# Mutating a nanobody against a thioredoxin domain-containing protein

The nanobody covers a patch formed by strands, a helix and the C-terminal tail of a thioredoxin domain-containing protein from Pseudomonadota. Leucines and a tryptophan sit there among charged side chains.

Target: MLEPTDLEQFNQHLQSDGAVLVLFGGAHCGVCQVIKPKLESLISGQFPDITLLYVDCERQPGICGQSVVFSLPTVKLFLDGQLSLEKSRSFSLMELERELGRLIELWRP

Starting nanobody: QVQLQESGGGLVQAGGSLRLSCTTSGFTDSLKIVSWFRQAPGEEREFVGAISARKGKTDYADSVKGRFTISRDNAKNTFYLQMNSLKTEDTAVYYCAAMRFYLAPRVENYDYWGQGTQVTVSS

This is the structural model for those sequences.
Amino acid sequence: MLEPTDLEQFNQHLQSDGAVLVLFGGAHCGVCQVIKPKLESLISGQFPDITLLYVDCERQPGICGQSVVFSLPTVKLFLDGQLSLEKSRSFSLMELERELGRLIELWRP
Amino acid sequence: QVQLQESGGGLVQAGGSLRLSCTTSGFTDSLKIVSWFRQAPGEEREFVGAISARKGKTDYADSVKGRFTISRDNAKNTFYLQMNSLKTEDTAVYYCAAMRFYLAPRVENYDYWGQGTQVTVSS
Repeated sequence: MLEPTDLEQFNQHLQSDGAVLVLFGGAHCGVCQVIKPKLESLISGQFPDITLLYVDCERQPGICGQSVVFSLPTVKLFLDGQLSLEKSRSFSLMELERELGRLIELWRP
Repeated sequence: QVQLQESGGGLVQAGGSLRLSCTTSGFTDSLKIVSWFRQAPGEEREFVGAISARKGKTDYADSVKGRFTISRDNAKNTFYLQMNSLKTEDTAVYYCAAMRFYLAPRVENYDYWGQGTQVTVSS
């Protein structure tokens, strides 16, 4: 899982023509630490065309502020630079997998 | 700036087939997803299926999967809903709708709507 070093690098990932999933979390978010490895496994196994980013909102408050992240964990999917899916706080990874599958299938070449 | 026009509705016997057309015009290069919805009297609009405007990938509601097929003809700026093995419960006004983003198939996410075409399936 890639960790952008600053806002400029983060924005460069989002500007690409592709699929980018961002996990917004933090070191003091226990749920985030549980979800992080599970999300890595899901994406690498079923969605290899998704670029997966991790943003620590304590270390990168500017990125989370610009992204309008109100709670942790939050996941956001960007397709061709546009926000396509958002889940925050309490969400099922099974439901996320299903919704990603639908959107990615429609988006894929 | 984008207009959608449905056609091809009508009366058909149960077990029969019908093909609906959705002709698009205007600034259509912005469209990402074209979908069909239907509405029976006294009910809310129900998702039927979607097609990626760019790549032709499809997704369908469980109630129509295997019976309905969505396709496109880019040369004519037209999307089709082929309905086979029709049942009386398929009776509804059918709408085509389109959106500029890859979003879930919720009514409020669609930017453009056609006026609808009636499909009536008799026993």

All structures and binding effects here are computed rather than measured, so they may be mistaken. Numbering is sequential along each chain, with no antibody scheme. Each variant is compared with its parent, the best design so far.

## I33V and D59T

The binder's Ile33, in CDR1, grazes target Leu106, while Asp59 in CDR2 forms a salt bridge with target Arg102. Predicted binding is about unchanged, so the parent stays. Both new residues rest against Leu106, and Thr59 also against Arg102, perhaps offsetting the lost bridge.

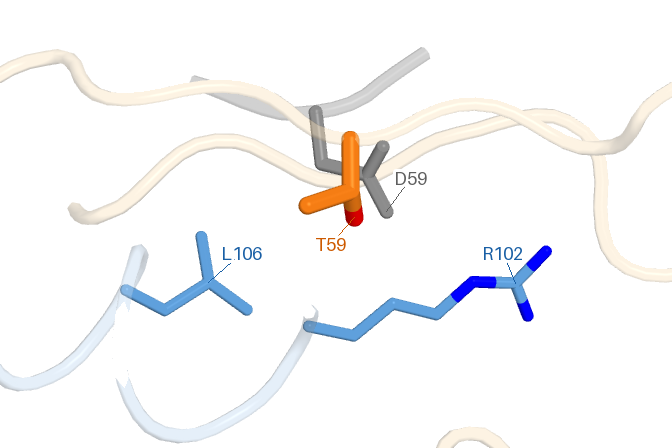
D59T beside target Arg102 and Leu106, with the old side chain gray, the new one orange and target residues blue. Throughout, dashed lines are the polar contacts of just the one model drawn; the description keeps to bonds found in a majority of the models.

## S52R

Ser52 in CDR2 hydrogen-bonds to the backbone of target Leu106. The variant ranks lower. It cannot be placed reliably, so crowding by the much longer arginine is only a guess.

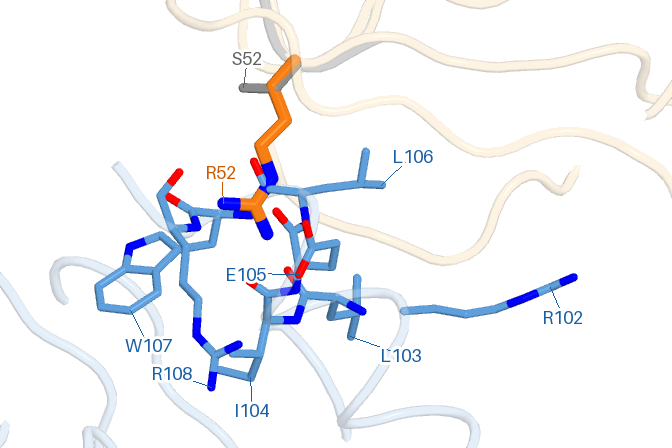
S52R laid onto the parent's pose, beside target Arg102 through Arg108.

## K57R

Lys57 in CDR2 lies against target Glu105 and forms a salt bridge with it. Arginine brings a large predicted gain and is carried forward. It keeps those contacts, hydrogen-bonds to the backbones of target Glu105 and Pro109, and touches target Arg108. Its broad guanidinium group offers more hydrogen-bond donors, which probably outweighs having a like charge nearby.

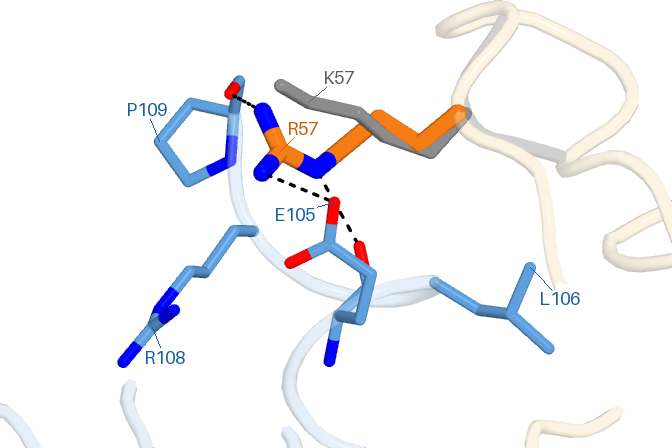
K57R with target Glu105, Arg108 and Pro109.

## A50R

Ala50 in CDR2 sits against target Leu106. Arginine is expected to hurt badly. No dependable structure emerges, but a long, charged side chain plausibly fits poorly where a methyl group meets a leucine.

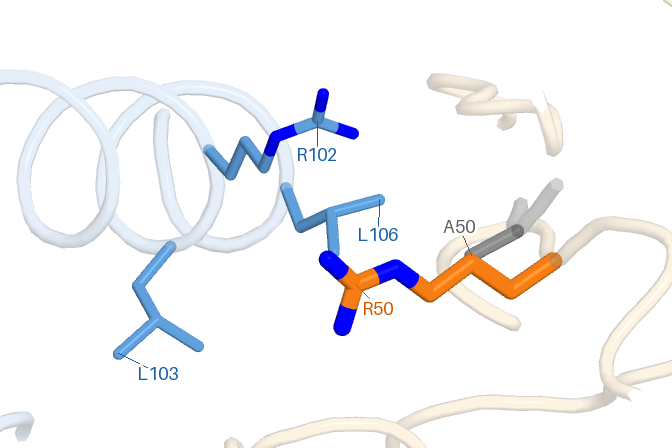
A50R near target Arg102, Leu103 and Leu106.

## P105L

Pro105 in CDR3 has no consistent contact with the target. Leucine comes out ahead in the prediction and joins the parent. It reaches target Leu106, while binder Tyr102 now touches target Leu103. Binder Ala104 also gains a backbone-to-backbone hydrogen bond with target Ser84 and contact with target Leu85. Replacing proline may both add hydrophobic surface and let the loop settle against the strand.

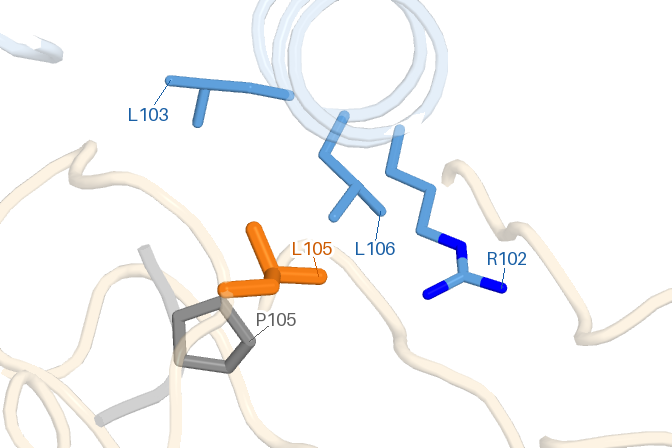
P105L with target Arg102, Leu103 and Leu106.

## R57V and D59W

Binder Arg57 engages target Glu105, Arg108 and Pro109, and binder Asp59 pairs with target Arg102. Predicted binding is far weaker. Val57 still touches Glu105 and Trp59 meets target Gly101 and Arg102, but both salt bridges and the arginine's hydrogen bonds disappear. Binder Phe47, Ala50 and Lys55 lose contacts too. Hydrophobic replacements seem poorly suited to this charged edge.

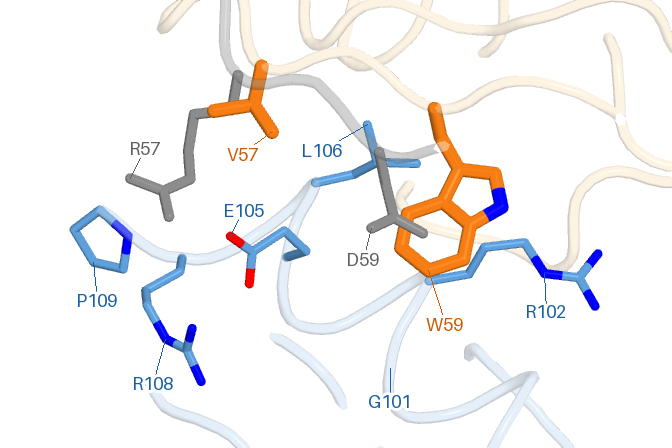
R57V and D59W with target Gly101, Arg102 and Glu105.

## M99R and F101Y

In CDR3, Met99 has no stable partner on the target, and Phe101 leans on target Gln82. The pair ranks far lower. With no trustworthy structure, neither the cause nor the responsible mutation can be identified.

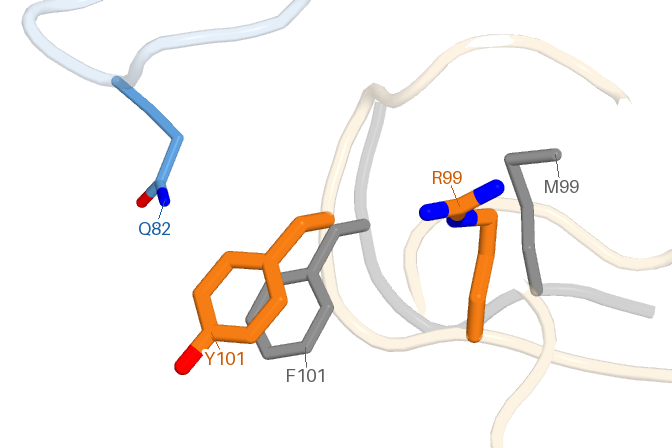
M99R and F101Y with target Gln82.

## K55D and F101E

Lys55 in CDR2 hydrogen-bonds to the backbone of target Trp107, and binder Phe101 contacts target Gln82. Together the mutations are expected to help, and both are kept. Asp55 only brushes target Arg108 and Pro109, and Glu101 finds no lasting contact. Binder Arg54 gains hydrogen bonds to the Trp107 and Arg108 backbones, while binder Asp59 loses its salt bridge. Less positive charge near Arg108 might be useful, but neither mutation is tested alone.

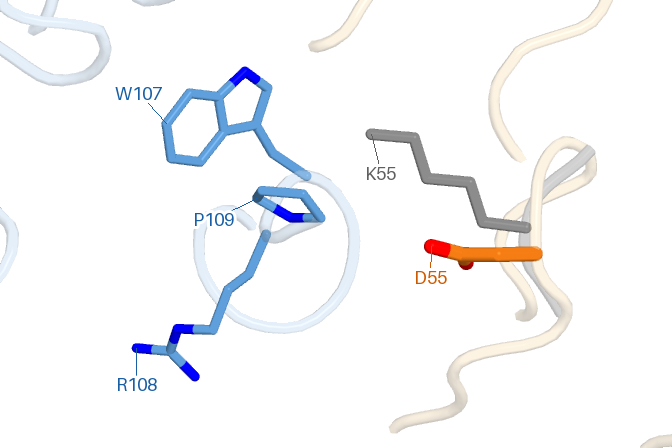
K55D beside target Trp107, Arg108 and Pro109.

## I33V

In this parent, binder Ile33 rests against target Leu106. Valine alone gives a predicted loss. Shorter by one carbon, it hardly reaches the leucine, which suggests looser packing. The earlier neutral result had a different parent and included D59T, and valine did make contact there.

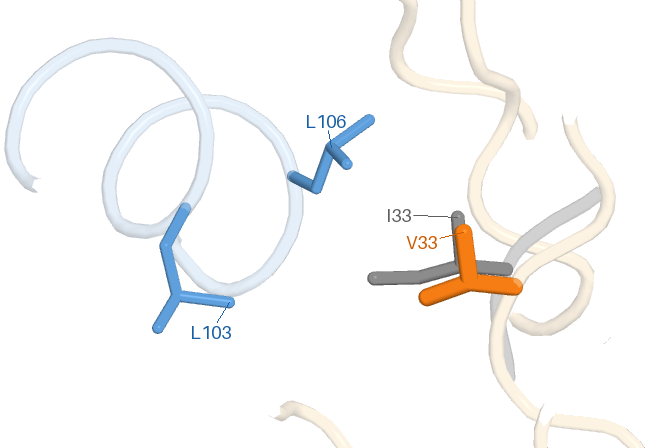
I33V with target Leu103 and Leu106.

## T58V and L105E

Thr58 in CDR2 skims target Glu105 and Leu106, while binder Leu105 nestles against target Leu103 and Leu106. The variant comes out far behind in the prediction. Val58 remains peripheral, and the new glutamate trades the leucines for salt bridges with target Arg98 and Arg102. Binder Ala104 loses its bond to target Ser84. The new charge pairs may not repay the lost packing, though T58V could contribute.

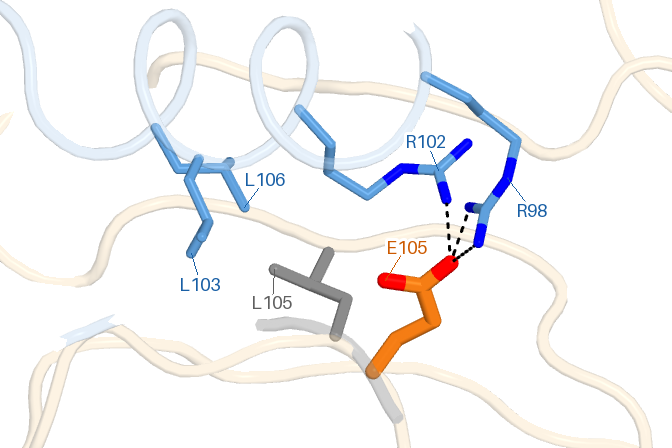
L105E among target Arg98, Arg102, Leu103 and Leu106.

## R54E

Arg54 in CDR2 hydrogen-bonds to the backbones of target Trp107 and Arg108. Reversing its charge leaves predicted binding about level, and the parent stays. Glu54 makes no persistent contact, so those bonds appear dispensable and are a doubtful explanation for the gain from K55D and F101E.

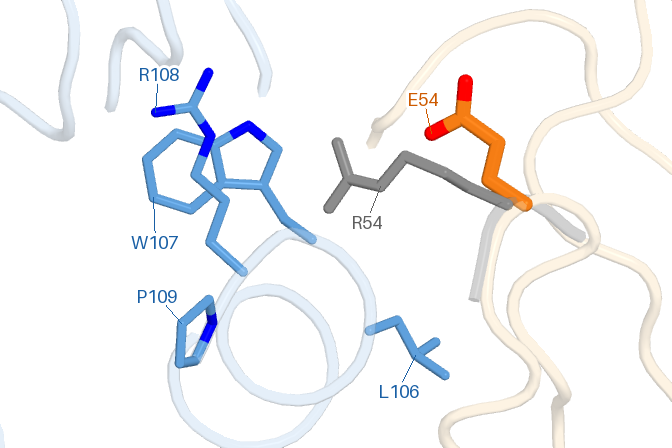
R54E near target Trp107 and Arg108.

## Y102L

Tyr102 in CDR3 contacts target Leu103 and Trp107, and its backbone hydrogen-bonds to target Ser84. With leucine, predicted binding is weaker. Yet it keeps these interactions and adds target Leu79 and Leu106, so its own contacts do not explain the loss. The aromatic ring may fit better, and binder Ser52 also loses its packing against Leu106.

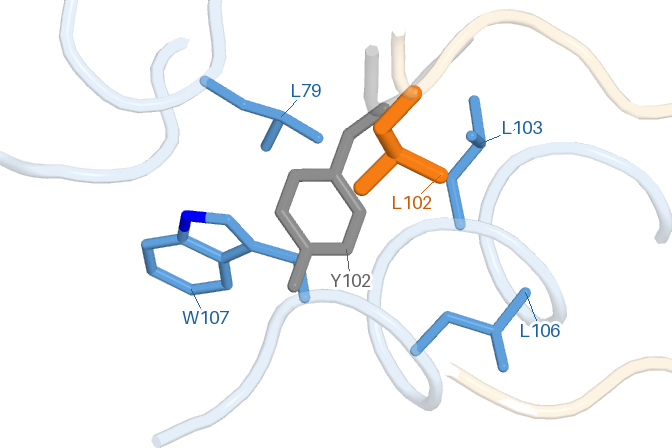
Y102L among target Leu79, Leu103, Leu106 and Trp107.

## I51V

Ile51 in CDR2 has only glancing contact with target Leu106. The variant ranks alongside the parent and is not kept. Valine is equally marginal, and contacts regained elsewhere with target Arg102 and Gln82 bring no evident advantage.

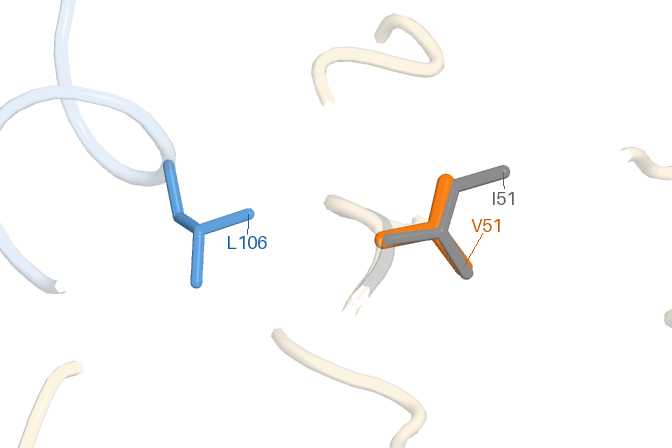
I51V beside target Leu106.

## T58I and L103T

Binder Thr58 lies at the fringe of target Glu105 and Leu106, and the binder's Leu103, in CDR3, covers target Ser84. The result is a large predicted loss. Ile58 stays at the fringe, Thr103 hydrogen-bonds to the Ser84 backbone, and binder Arg106 loses its bond to the backbone of target Glu86. Lost hydrophobic cover may matter, but both variants replacing Thr58 fare badly, so either mutation could be responsible.

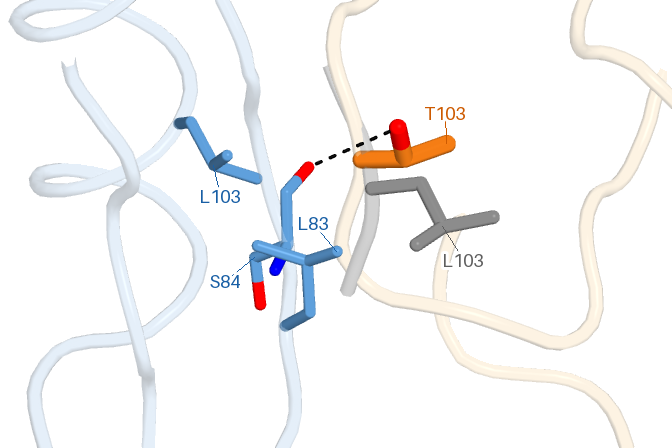
L103T with target Leu83, Ser84 and Leu103.

## R57Y and D59I

Binder Arg57 pairs with target Glu105 and lies along target Arg108, while binder Asp59 touches target Arg102. This combination ranks far lower. Its placement is uncertain, but the loss is consistent with removing charges that complement the helix.

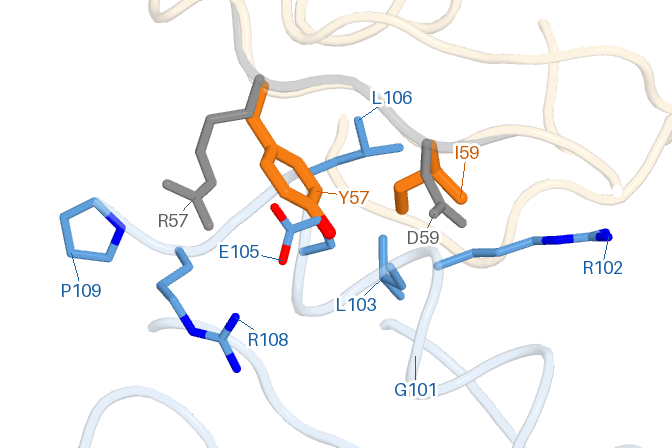
R57Y and D59I laid onto the parent's pose, near target Arg102, Glu105 and Arg108.

## R57Q

Here binder Arg57, the partner of target Glu105 and Arg108, changes alone. Glutamine is expected to hurt. Shorter and neutral, it merely grazes target Glu105 and Leu106, supporting the idea that this position needs both reach and positive charge.

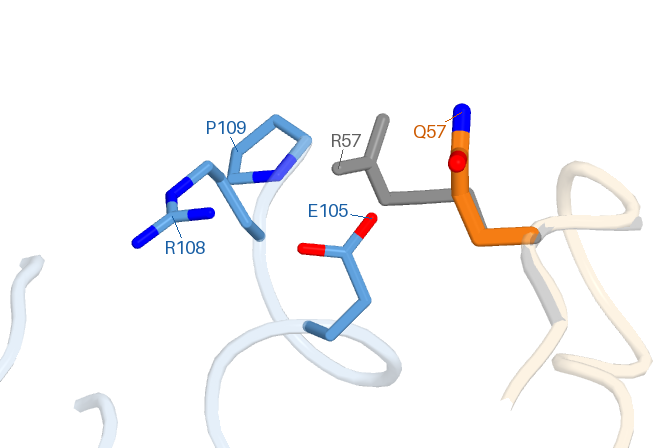
R57Q with target Glu105, Arg108 and Pro109.

## Y102G

Binder Tyr102 sets its side chain against target Leu103 and Trp107. Glycine makes predicted binding far weaker. No reliable arrangement is found, but removing the ring probably leaves that hydrophobic patch uncovered and loosens the loop.

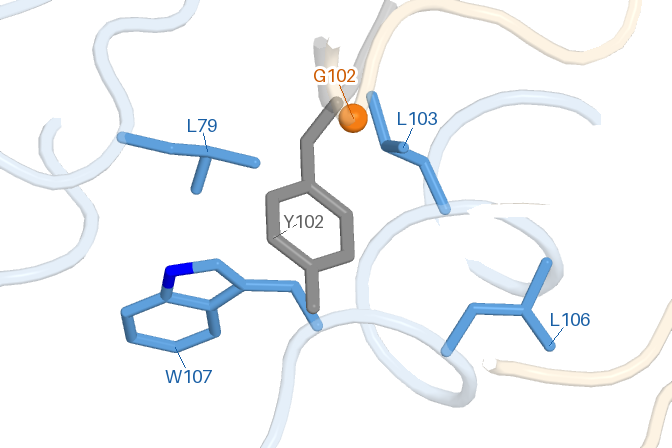
Y102G laid onto the parent's pose, with target Leu79, Leu103, Leu106 and Trp107.

## L103V

Binder Leu103 rests on target Ser84. The prediction is essentially unchanged with valine, and the parent is retained. Valine keeps the contact, suggesting that a smaller hydrophobic side chain suffices.

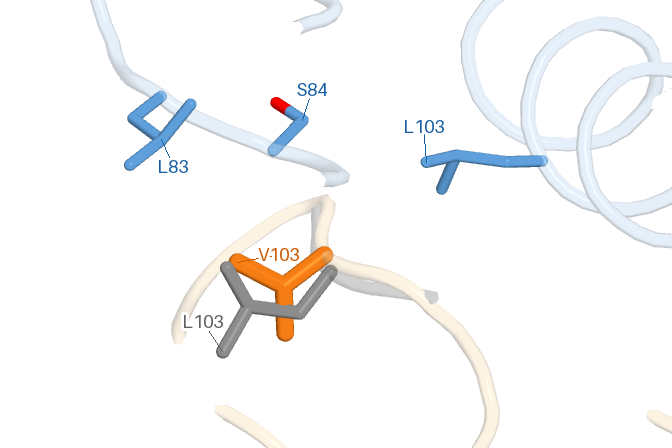
L103V with target Leu83, Ser84 and Leu103.

## The final design and what the target wants

The best design carries K55D, K57R, F101E and P105L. It ranks far above the start, and its interface is modelled with confidence.

Final nanobody: QVQLQESGGGLVQAGGSLRLSCTTSGFTDSLKIVSWFRQAPGEEREFVGAISARDGRTDYADSVKGRFTISRDNAKNTFYLQMNSLKTEDTAVYYCAAMREYLALRVENYDYWGQGTQVTVSS

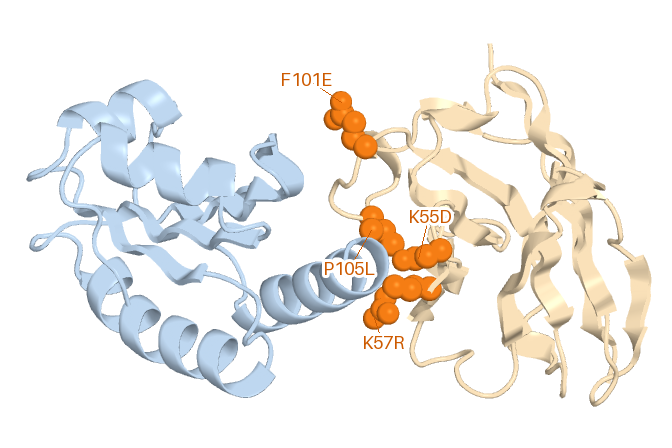
The final complex, with the target pale blue, the binder pale orange and side chains that differ from the start as orange spheres.

The predictions favor hydrophobic cover over target Leu103, Leu106 and Trp107. On the binder, that means tyrosine at 102, leucine at 105, isoleucine at 33, and apparently small residues at 50 and 52. The CDR3 backbone holds on to target Ser84, where either leucine or valine serves at binder position 103.

At the charged edge, they favor arginine at binder position 57, facing target Glu105, over lysine or glutamine. Acidic residues at binder positions 55 and 101 are favored as a pair, while 51 and 54 tolerate the replacements tried.

They argue against arginine at binder positions 50 or 52 and against shrinking Tyr102. Hydrophobic pairs at 57 and 59, M99R with F101Y, T58V with L105E, and T58I with L103T are also disfavored as combinations. Extra salt bridges or hydrogen bonds do not by themselves ensure stronger predicted binding.